# Mutating an antibody against a PqqD family protein

The binder covered a patch of a PqqD family protein from Xanthomonadales where exposed strands meet a partly hydrophobic helical face. The structures and binding effects described here were computed, and none has been tested experimentally.

Target: MTASATKITLASRVRPSASALIQPTGDEAIVLDITGERYYGLNEVGARLWALLISNPLLEDAHHRLLDEYTVTASDLERDLITIVDHLAEAGLVSVD

Starting antibody Fv: VH: QVQLVQSGAEVKKPGSSVKVSCKASGGTLRNLIISWVRQAPGQGLEWMGWIIPIFGLTNYAQKFQGRVIITADESSNTAYMELNSLKSEDTAVYYCAKIPFVNYKFFRDLGPFYFDIWGQGTMVTVSS VL: DIVLTQTPLSLPVSLGDQASISCRSSQSSLDRRRRFYLHWYLQKPGQSPKLLIYKASNRASGVPDRFSGSGSGTDFTLKISRVEAEDLGVYFCSQNRGISSYTFGAGTKLELK

Backbone model:
Amino acid sequence: MTASATKITLASRVRPSASALIQPTGDEAIVLDITGERYYGLNEVGARLWALLISNPLLEDAHHRLLDEYTVTASDLERDLITIVDHLAEAGLVSVD
Amino acid sequence: QVQLVQSGAEVKKPGSSVKVSCKASGGTLRNLIISWVRQAPGQGLEWMGWIIPIFGLTNYAQKFQGRVIITADESSNTAYMELNSLKSEDTAVYYCAKIPFVNYKFFRDLGPFYFDIWGQGTMVTVSS
Amino acid sequence: DIVLTQTPLSLPVSLGDQASISCRSSQSSLDRRRRFYLHWYLQKPGQSPKLLIYKASNRASGVPDRFSGSGSGTDFTLKISRVEAEDLGVYFCSQNRGISSYTFGAGTKLELK
Repeated sequence: MTASATKITLASRVRPSASALIQPTGDEAIVLDITGERYYGLNEVGARLWALLISNPLLEDAHHRLLDEYTVTASDLERDLITIVDHLAEAGLVSVD
Repeated sequence: QVQLVQSGAEVKKPGSSVKVSCKASGGTLRNLIISWVRQAPGQGLEWMGWIIPIFGLTNYAQKFQGRVIITADESSNTAYMELNSLKSEDTAVYYCAKIPFVNYKFFRDLGPFYFDIWGQGTMVTVSS
Repeated sequence: DIVLTQTPLSLPVSLGDQASISCRSSQSSLDRRRRFYLHWYLQKPGQSPKLLIYKASNRASGVPDRFSGSGSGTDFTLKISRVEAEDLGVYFCSQNRGISSYTFGAGTKLELK
């Protein structure tokens, strides 16, 4: 077991790691994990989520902003955000509290 | 399933250049990560570099920096490796290989950078 | 600078034997700041390499279960429970540390006695 399970909800605060450098490329982005020397790709929505979390770590606020910007149901987006944050946390790209 | 088919064997003189092609089928090149690895006769494997076409990003092994150019042509679904200023020690079989990545809805993990599908190899002989 | 040392360099076997190939790294794979992943490839005579095992212990698609990989830290092992003729060739261990460091062991030739 690497880390204790963190239950992610819209009430969670999600902070991009200081060791993760983002480079925009068009509407998408590349993230370099300096510590792990690994690359990750973010599509347009993922890059937008990252930018929102930089300015405000409350996942509920990012959820609200993305609902205004994209055609998606609130429940589908909530599920998607929880899933991607879980993956980002497992990769060490974000911290969740 | 992705397949990688490479161009045929080449015989080159010292000081010249070679450009090896790697055509993808069963997948769109833009959605692949392509790496190049060579093997001199009777020797082990040596990584040369990779390209991530969707981001236009390349990375070259230090030994080949300045001599190798890796490109991708989406219209022909083909990646290329060009090696310049050839020497006899560049005689080798040159392989292209695919690096897998994990796709999530908004996020791609572009590691762990192992080579899961390989082309058949291209023999390049450099002799005077 | 991760150096991979394979032993043995040549492994003569009879068909049906168990075979074991070692790959030792000069640095620990468990170092969180310098994490690397260890993989195994088989190159049969006249063919390109093929992935057998990734991330030390995961079999690639289509690889028979007689192949197994294990290890962490500095010591890694590939085992073949019962060698078949199609398993003959050269086995390479390989590591990657992020996007900038790819190295291969020198290879272990599995051949008939």

Numbering runs sequentially along each chain, without an antibody numbering scheme. Binder residues are labeled heavy or light, and all others belong to the target.

Trial 1. Heavy leucine 57 to tyrosine and heavy phenylalanine 106 to methionine loosened the predicted grip relative to the starting baseline. Heavy Leu57, in CDR-H2, had rested on Tyr39. Heavy Phe106, in CDR-H3, had touched Asn43, Asp80 and Ile84 and shared a backbone hydrogen bond with Asn43. The variant could not be placed reliably, and neither mutation could be blamed individually.

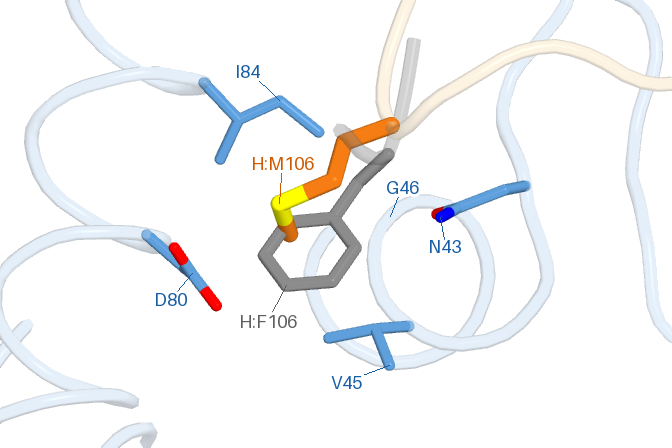
Heavy phenylalanine 106 to methionine near Asn43, Asp80 and Ile84, with the old side chain gray, the new one orange and target residues blue. Throughout, dashed lines are the polar contacts of just the one model drawn; the discussion ignores those that don't recur across predictions.

Trial 2. When light arginine 32 to lysine was modeled, the complex was destabilized. This CDR-L1 arginine had only grazed Thr35, yet the variant had no dependable binding position. The charge was unchanged, and such a faint contact did little to explain the loss.

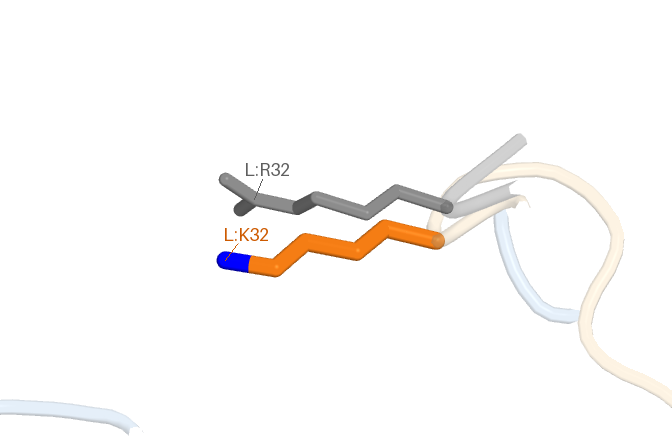
Light arginine 32 to lysine, overlaid on the earlier pose, with no target residue close enough to draw.

Trial 3. Heavy phenylalanine 55 to histidine, taken alone, was predicted to bind far more tightly and became the baseline. The CDR-H2 phenylalanine had lain against Thr25, Ile30 and Gly41. Histidine stayed against the first two and added a hydrogen bond to Thr25. A small, polar ring probably suited a spot where a hydroxyl sits beside a hydrophobic side chain.

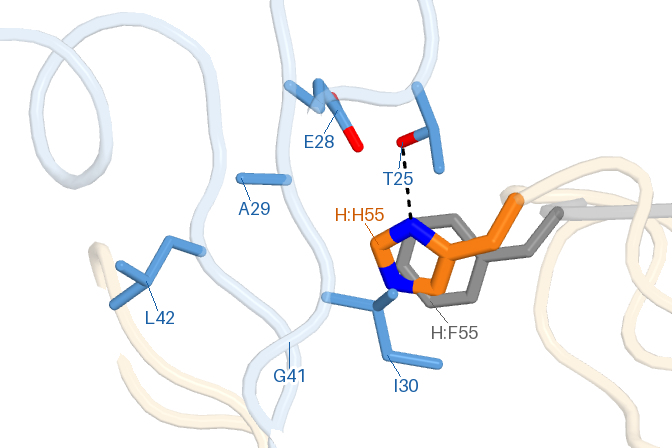
Heavy phenylalanine 55 to histidine near Thr25, Ile30 and Gly41.

Trial 4. With light arginine 35 to lysine, predicted engagement of the target intensified, and the mutation was kept. Neither side chain at this CDR-L1 position made a lasting target contact. Elsewhere, heavy Lys105 no longer sat near the similarly charged Arg79, so relief of repulsion was a possible indirect cause.

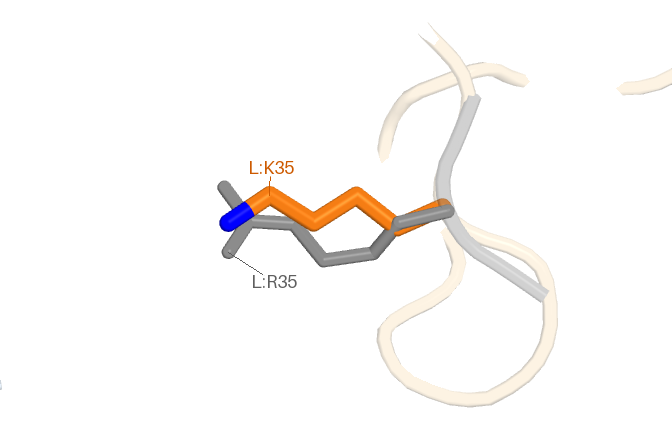
Light arginine 35 to lysine, with no target residue close enough to draw.

Trial 5. I'd call heavy valine 102 to glutamate a loser for predicted binding. This CDR-H3 position had no consistent target contact before or after, and light Tyr37 even gained a hydrogen bond to Arg38. The contacts left the decline unexplained.

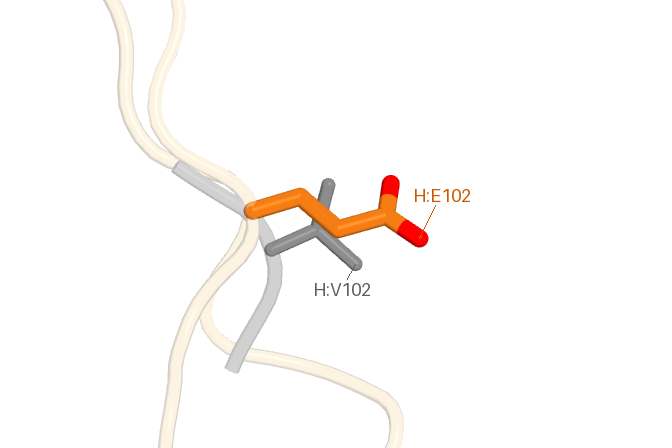
Heavy valine 102 to glutamate, with no target residue in drawing range.

Trial 6. Heavy isoleucine 54 to threonine, heavy phenylalanine 107 to isoleucine and light phenylalanine 36 to threonine made the modeled grip far looser. Heavy Ile54 had brushed Glu28, and light Phe36 had lacked a stable contact. Heavy Phe107, however, had nestled among Tyr40, Ile84, His87, Leu88 and Leu93. Losing that ring was a plausible contributor, but the variant gave no trustworthy structure to inspect.

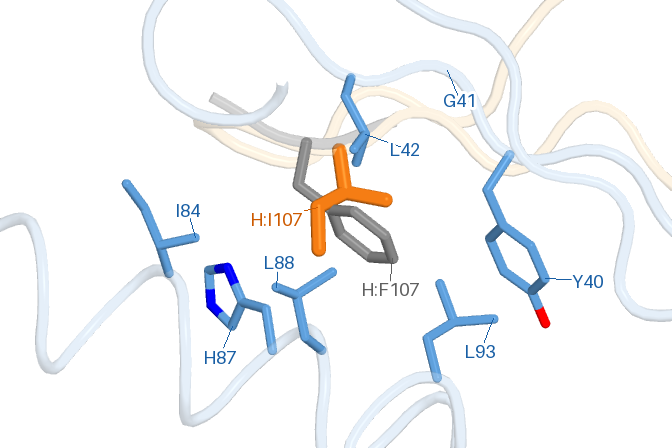
Heavy phenylalanine 107 to isoleucine among Tyr40, Ile84, His87, Leu88 and Leu93.

Trial 7. When heavy isoleucine 52 to tyrosine, heavy phenylalanine 107 to tyrosine and heavy proline 112 to aspartate were modeled together, the complex was severely destabilized. Heavy Ile52 had made no regular target contact, while heavy Pro112 had leaned on Arg38. No convincing pose emerged. A hydroxyl in heavy Phe107's largely nonpolar pocket could have been costly, as could losing proline's rigidity.

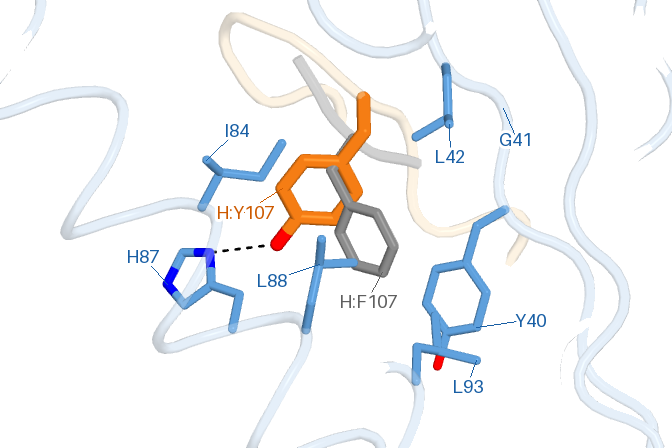
Heavy phenylalanine 107 to tyrosine among Tyr40, Ile84, His87, Leu88 and Leu93.

Trial 8. On its own, heavy phenylalanine 107 to isoleucine was expected to bind less tightly than the baseline. Isoleucine kept Tyr40, His87 and Leu88 and picked up Leu42, but lost Ile84 and Leu93. Heavy Lys105 also stopped packing against Asp80. Hydrophobicity was apparently not enough, since the shorter, branched side chain could not span the pocket as the ring had.

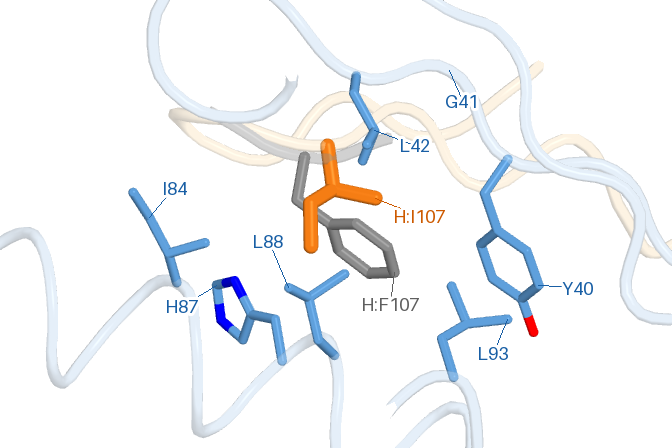
Heavy phenylalanine 107 to isoleucine near Tyr40, Leu42, Ile84, His87, Leu88 and Leu93.

Trial 9. With heavy histidine 55 to tryptophan, computed engagement waned. Tryptophan retained Ile30 and Gly41 and reached Tyr40, but gave up Thr25 and its hydrogen bond. Heavy Trp50 lost contact with Tyr39, and heavy Leu110 with Ile30 and Tyr40, suggesting that the bulkier ring also unsettled its neighbors.

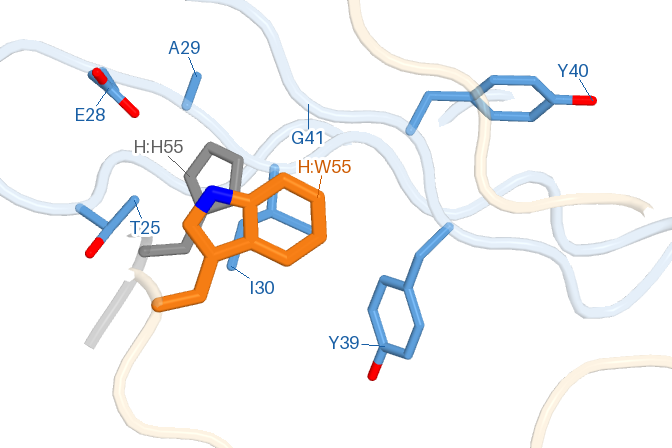
Heavy histidine 55 to tryptophan near Thr25, Ile30, Tyr40 and Gly41.

Trial 10. I'd call heavy arginine 108 to serine a major loser for predicted binding. The CDR-H3 arginine had formed a salt bridge with Glu28 and lain against Gly41, their backbones hydrogen bonded. The variant found no reliable pose. Serine could in principle keep the backbone bond, so the missing charge and reach were the likelier causes.

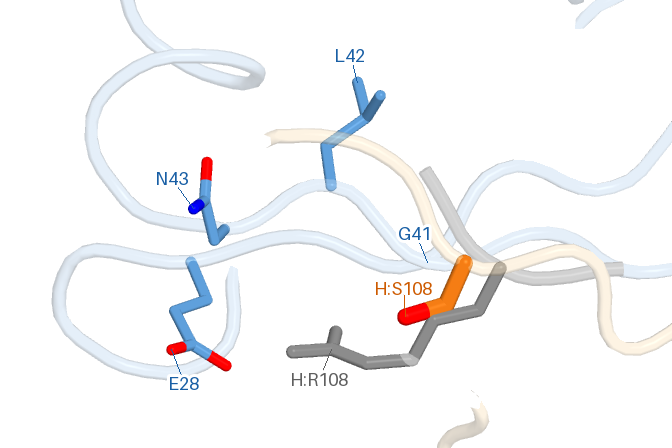
Heavy arginine 108 to serine near Glu28, Gly41 and Asn43.

Trial 11. Heavy histidine 55 to phenylalanine, heavy arginine 108 to tyrosine and heavy proline 112 to glutamate left the predicted grip much looser. Phenylalanine lost the Thr25 hydrogen bond, and tyrosine kept the backbone bond to Gly41 but lost the Glu28 salt bridge. Heavy Trp50 and heavy Leu57 also came off Tyr39. New salt bridges, from heavy Glu112 to Arg38 and heavy Arg30 to Glu28, apparently could not compensate.

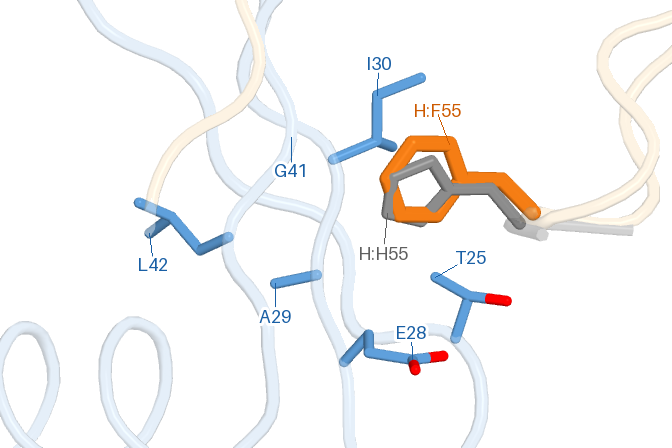
Heavy histidine 55 to phenylalanine near Thr25, Glu28, Ile30 and Gly41.

Trial 12. Modeling heavy phenylalanine 106 to arginine, heavy phenylalanine 107 to glutamine and light isoleucine 99 to asparagine greatly destabilized the complex. The rings had covered hydrophobic residues including Val45, Ile84 and Leu88, while light Ile99, in CDR-L3, had touched Tyr39. The variant's position was too uncertain to assign contacts, but polar side chains were probably poor substitutes for the rings.

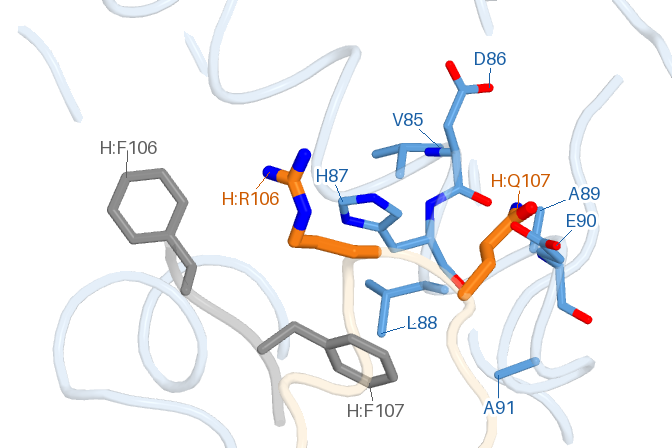
Heavy phenylalanine 106 to arginine and heavy phenylalanine 107 to glutamine, overlaid on the earlier pose, with His87, Leu88 and Ala91.

Trial 13. Light serine 29 to leucine with light arginine 33 to lysine was predicted to bind more tightly, and both joined the baseline. Neither original CDR-L1 residue had held a target contact. The leucine made none either, and the lysine only skimmed Glu90, Ala91 and Gly92, too little to explain the gain.

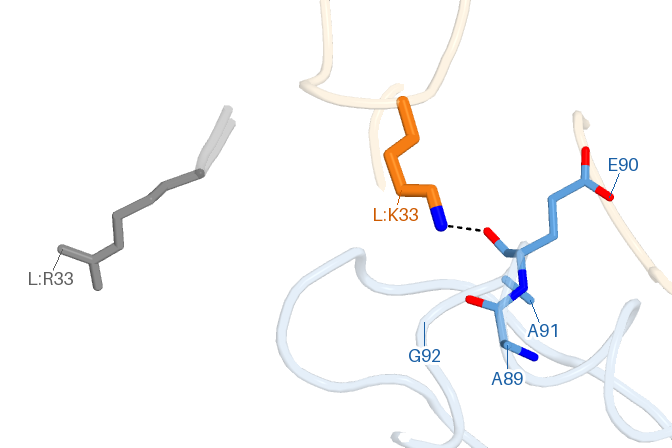
Light arginine 33 to lysine near Glu90, Ala91 and Gly92, with the old binder overlaid on the new pose.

Trial 14. With heavy lysine 105 to leucine, modeled engagement waned sharply. Leucine still rested against Asp80 but could not form the CDR-H3 lysine's salt bridge with it. The variant fell behind even though light Arg32 gained bonds to Asp33 and Ala91, which suggested that the charge pair mattered greatly.

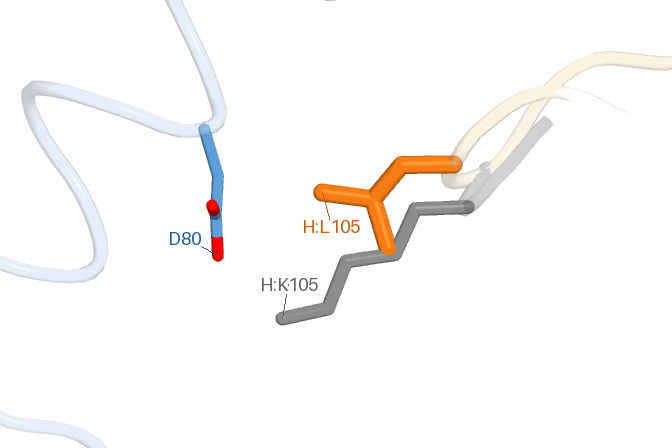
Heavy lysine 105 to leucine beside Asp80.

Trial 15. I'd call heavy leucine 57 to isoleucine, light tyrosine 37 to glutamine and light isoleucine 99 to lysine a winning set for predicted binding, and all were carried forward. Heavy Ile57 kept Ile30 but lost Tyr39, and light Gln37 dropped a faint contact with Arg38. Light Lys99 traded Arg38 and Tyr39 for packing and a backbone hydrogen bond with Glu37. Heavy Gly111 swapped a bond to Arg38 for backbone pairing with Tyr39, and heavy Phe113 settled against Arg38. Better seating along the strand may have helped, though no single mutation could take credit.

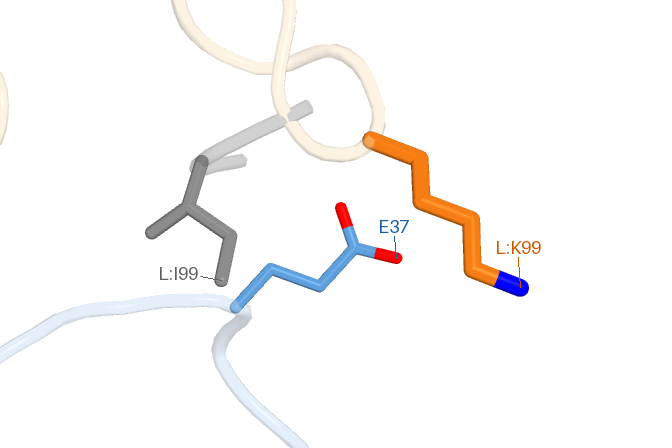
Light isoleucine 99 to lysine beside Glu37, with the old binder overlaid on the new pose.

Trial 16. Reverting heavy histidine 55 to phenylalanine loosened the computed grip. Phenylalanine still touched Thr25 and Ile30 and added Ala29 and Gly41, but could not hydrogen bond to Thr25. Packing elsewhere shifted both ways. The polar bond again seemed worth more than extra nonpolar contact.

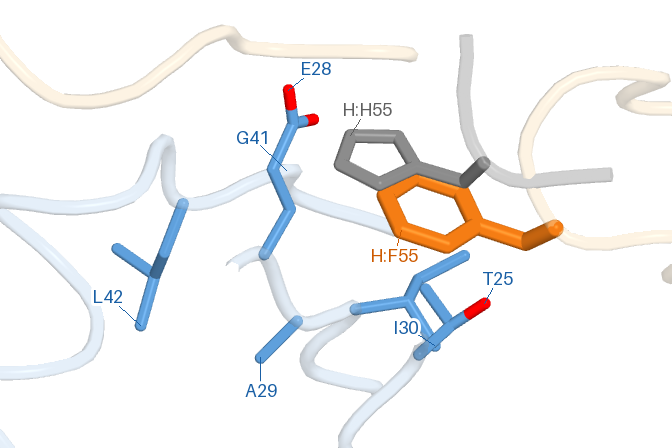
Heavy histidine 55 to phenylalanine near Thr25, Ala29, Ile30 and Gly41.

The best design was the baseline from trial 15, predicted to bind far better than the start, with a confidently modeled interface. It carried heavy His55 and Ile57, plus light Leu29, Lys33, Lys35, Gln37 and Lys99.

Final sequence: VH: QVQLVQSGAEVKKPGSSVKVSCKASGGTLRNLIISWVRQAPGQGLEWMGWIIPIHGITNYAQKFQGRVIITADESSNTAYMELNSLKSEDTAVYYCAKIPFVNYKFFRDLGPFYFDIWGQGTMVTVSS VL: DIVLTQTPLSLPVSLGDQASISCRSSQSLLDRKRKFQLHWYLQKPGQSPKLLIYKASNRASGVPDRFSGSGSGTDFTLKISRVEAEDLGVYFCSQNRGKSSYTFGAGTKLELK

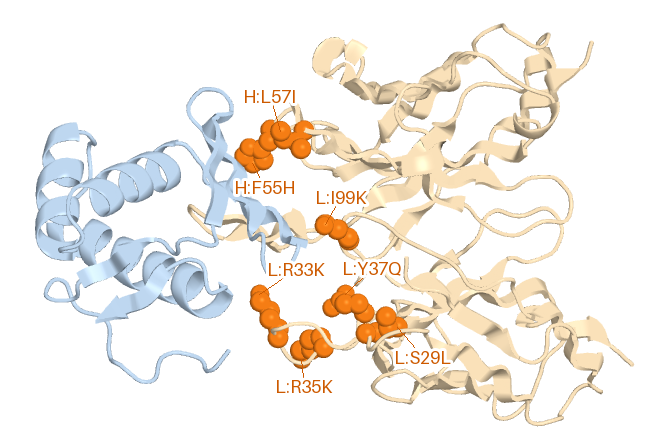
The final complex, with the target pale blue, the binder pale orange and side chains that differ from the start as orange spheres.

Against this target, the predictions favored a CDR-H3 that paired its backbone with Tyr39, Gly41 and Asn43 and kept both phenylalanines: heavy Phe107 in the pocket around Tyr40, Ile84 and Leu88 and, on less direct evidence, heavy Phe106 beside it. They favored long, positive side chains at heavy 105 and 108, facing Asp80 and Glu28, and a compact, hydrogen-bonding ring at heavy 55, facing Thr25. Light Arg32, which ended up bonded to Asp33, Thr35 and Ala91, also looked worth keeping. The changes to avoid, by these models, were removing those charges, putting phenylalanine or tryptophan at heavy 55, adding an acid at heavy 102, and making heavy 107 smaller or, probably, more polar.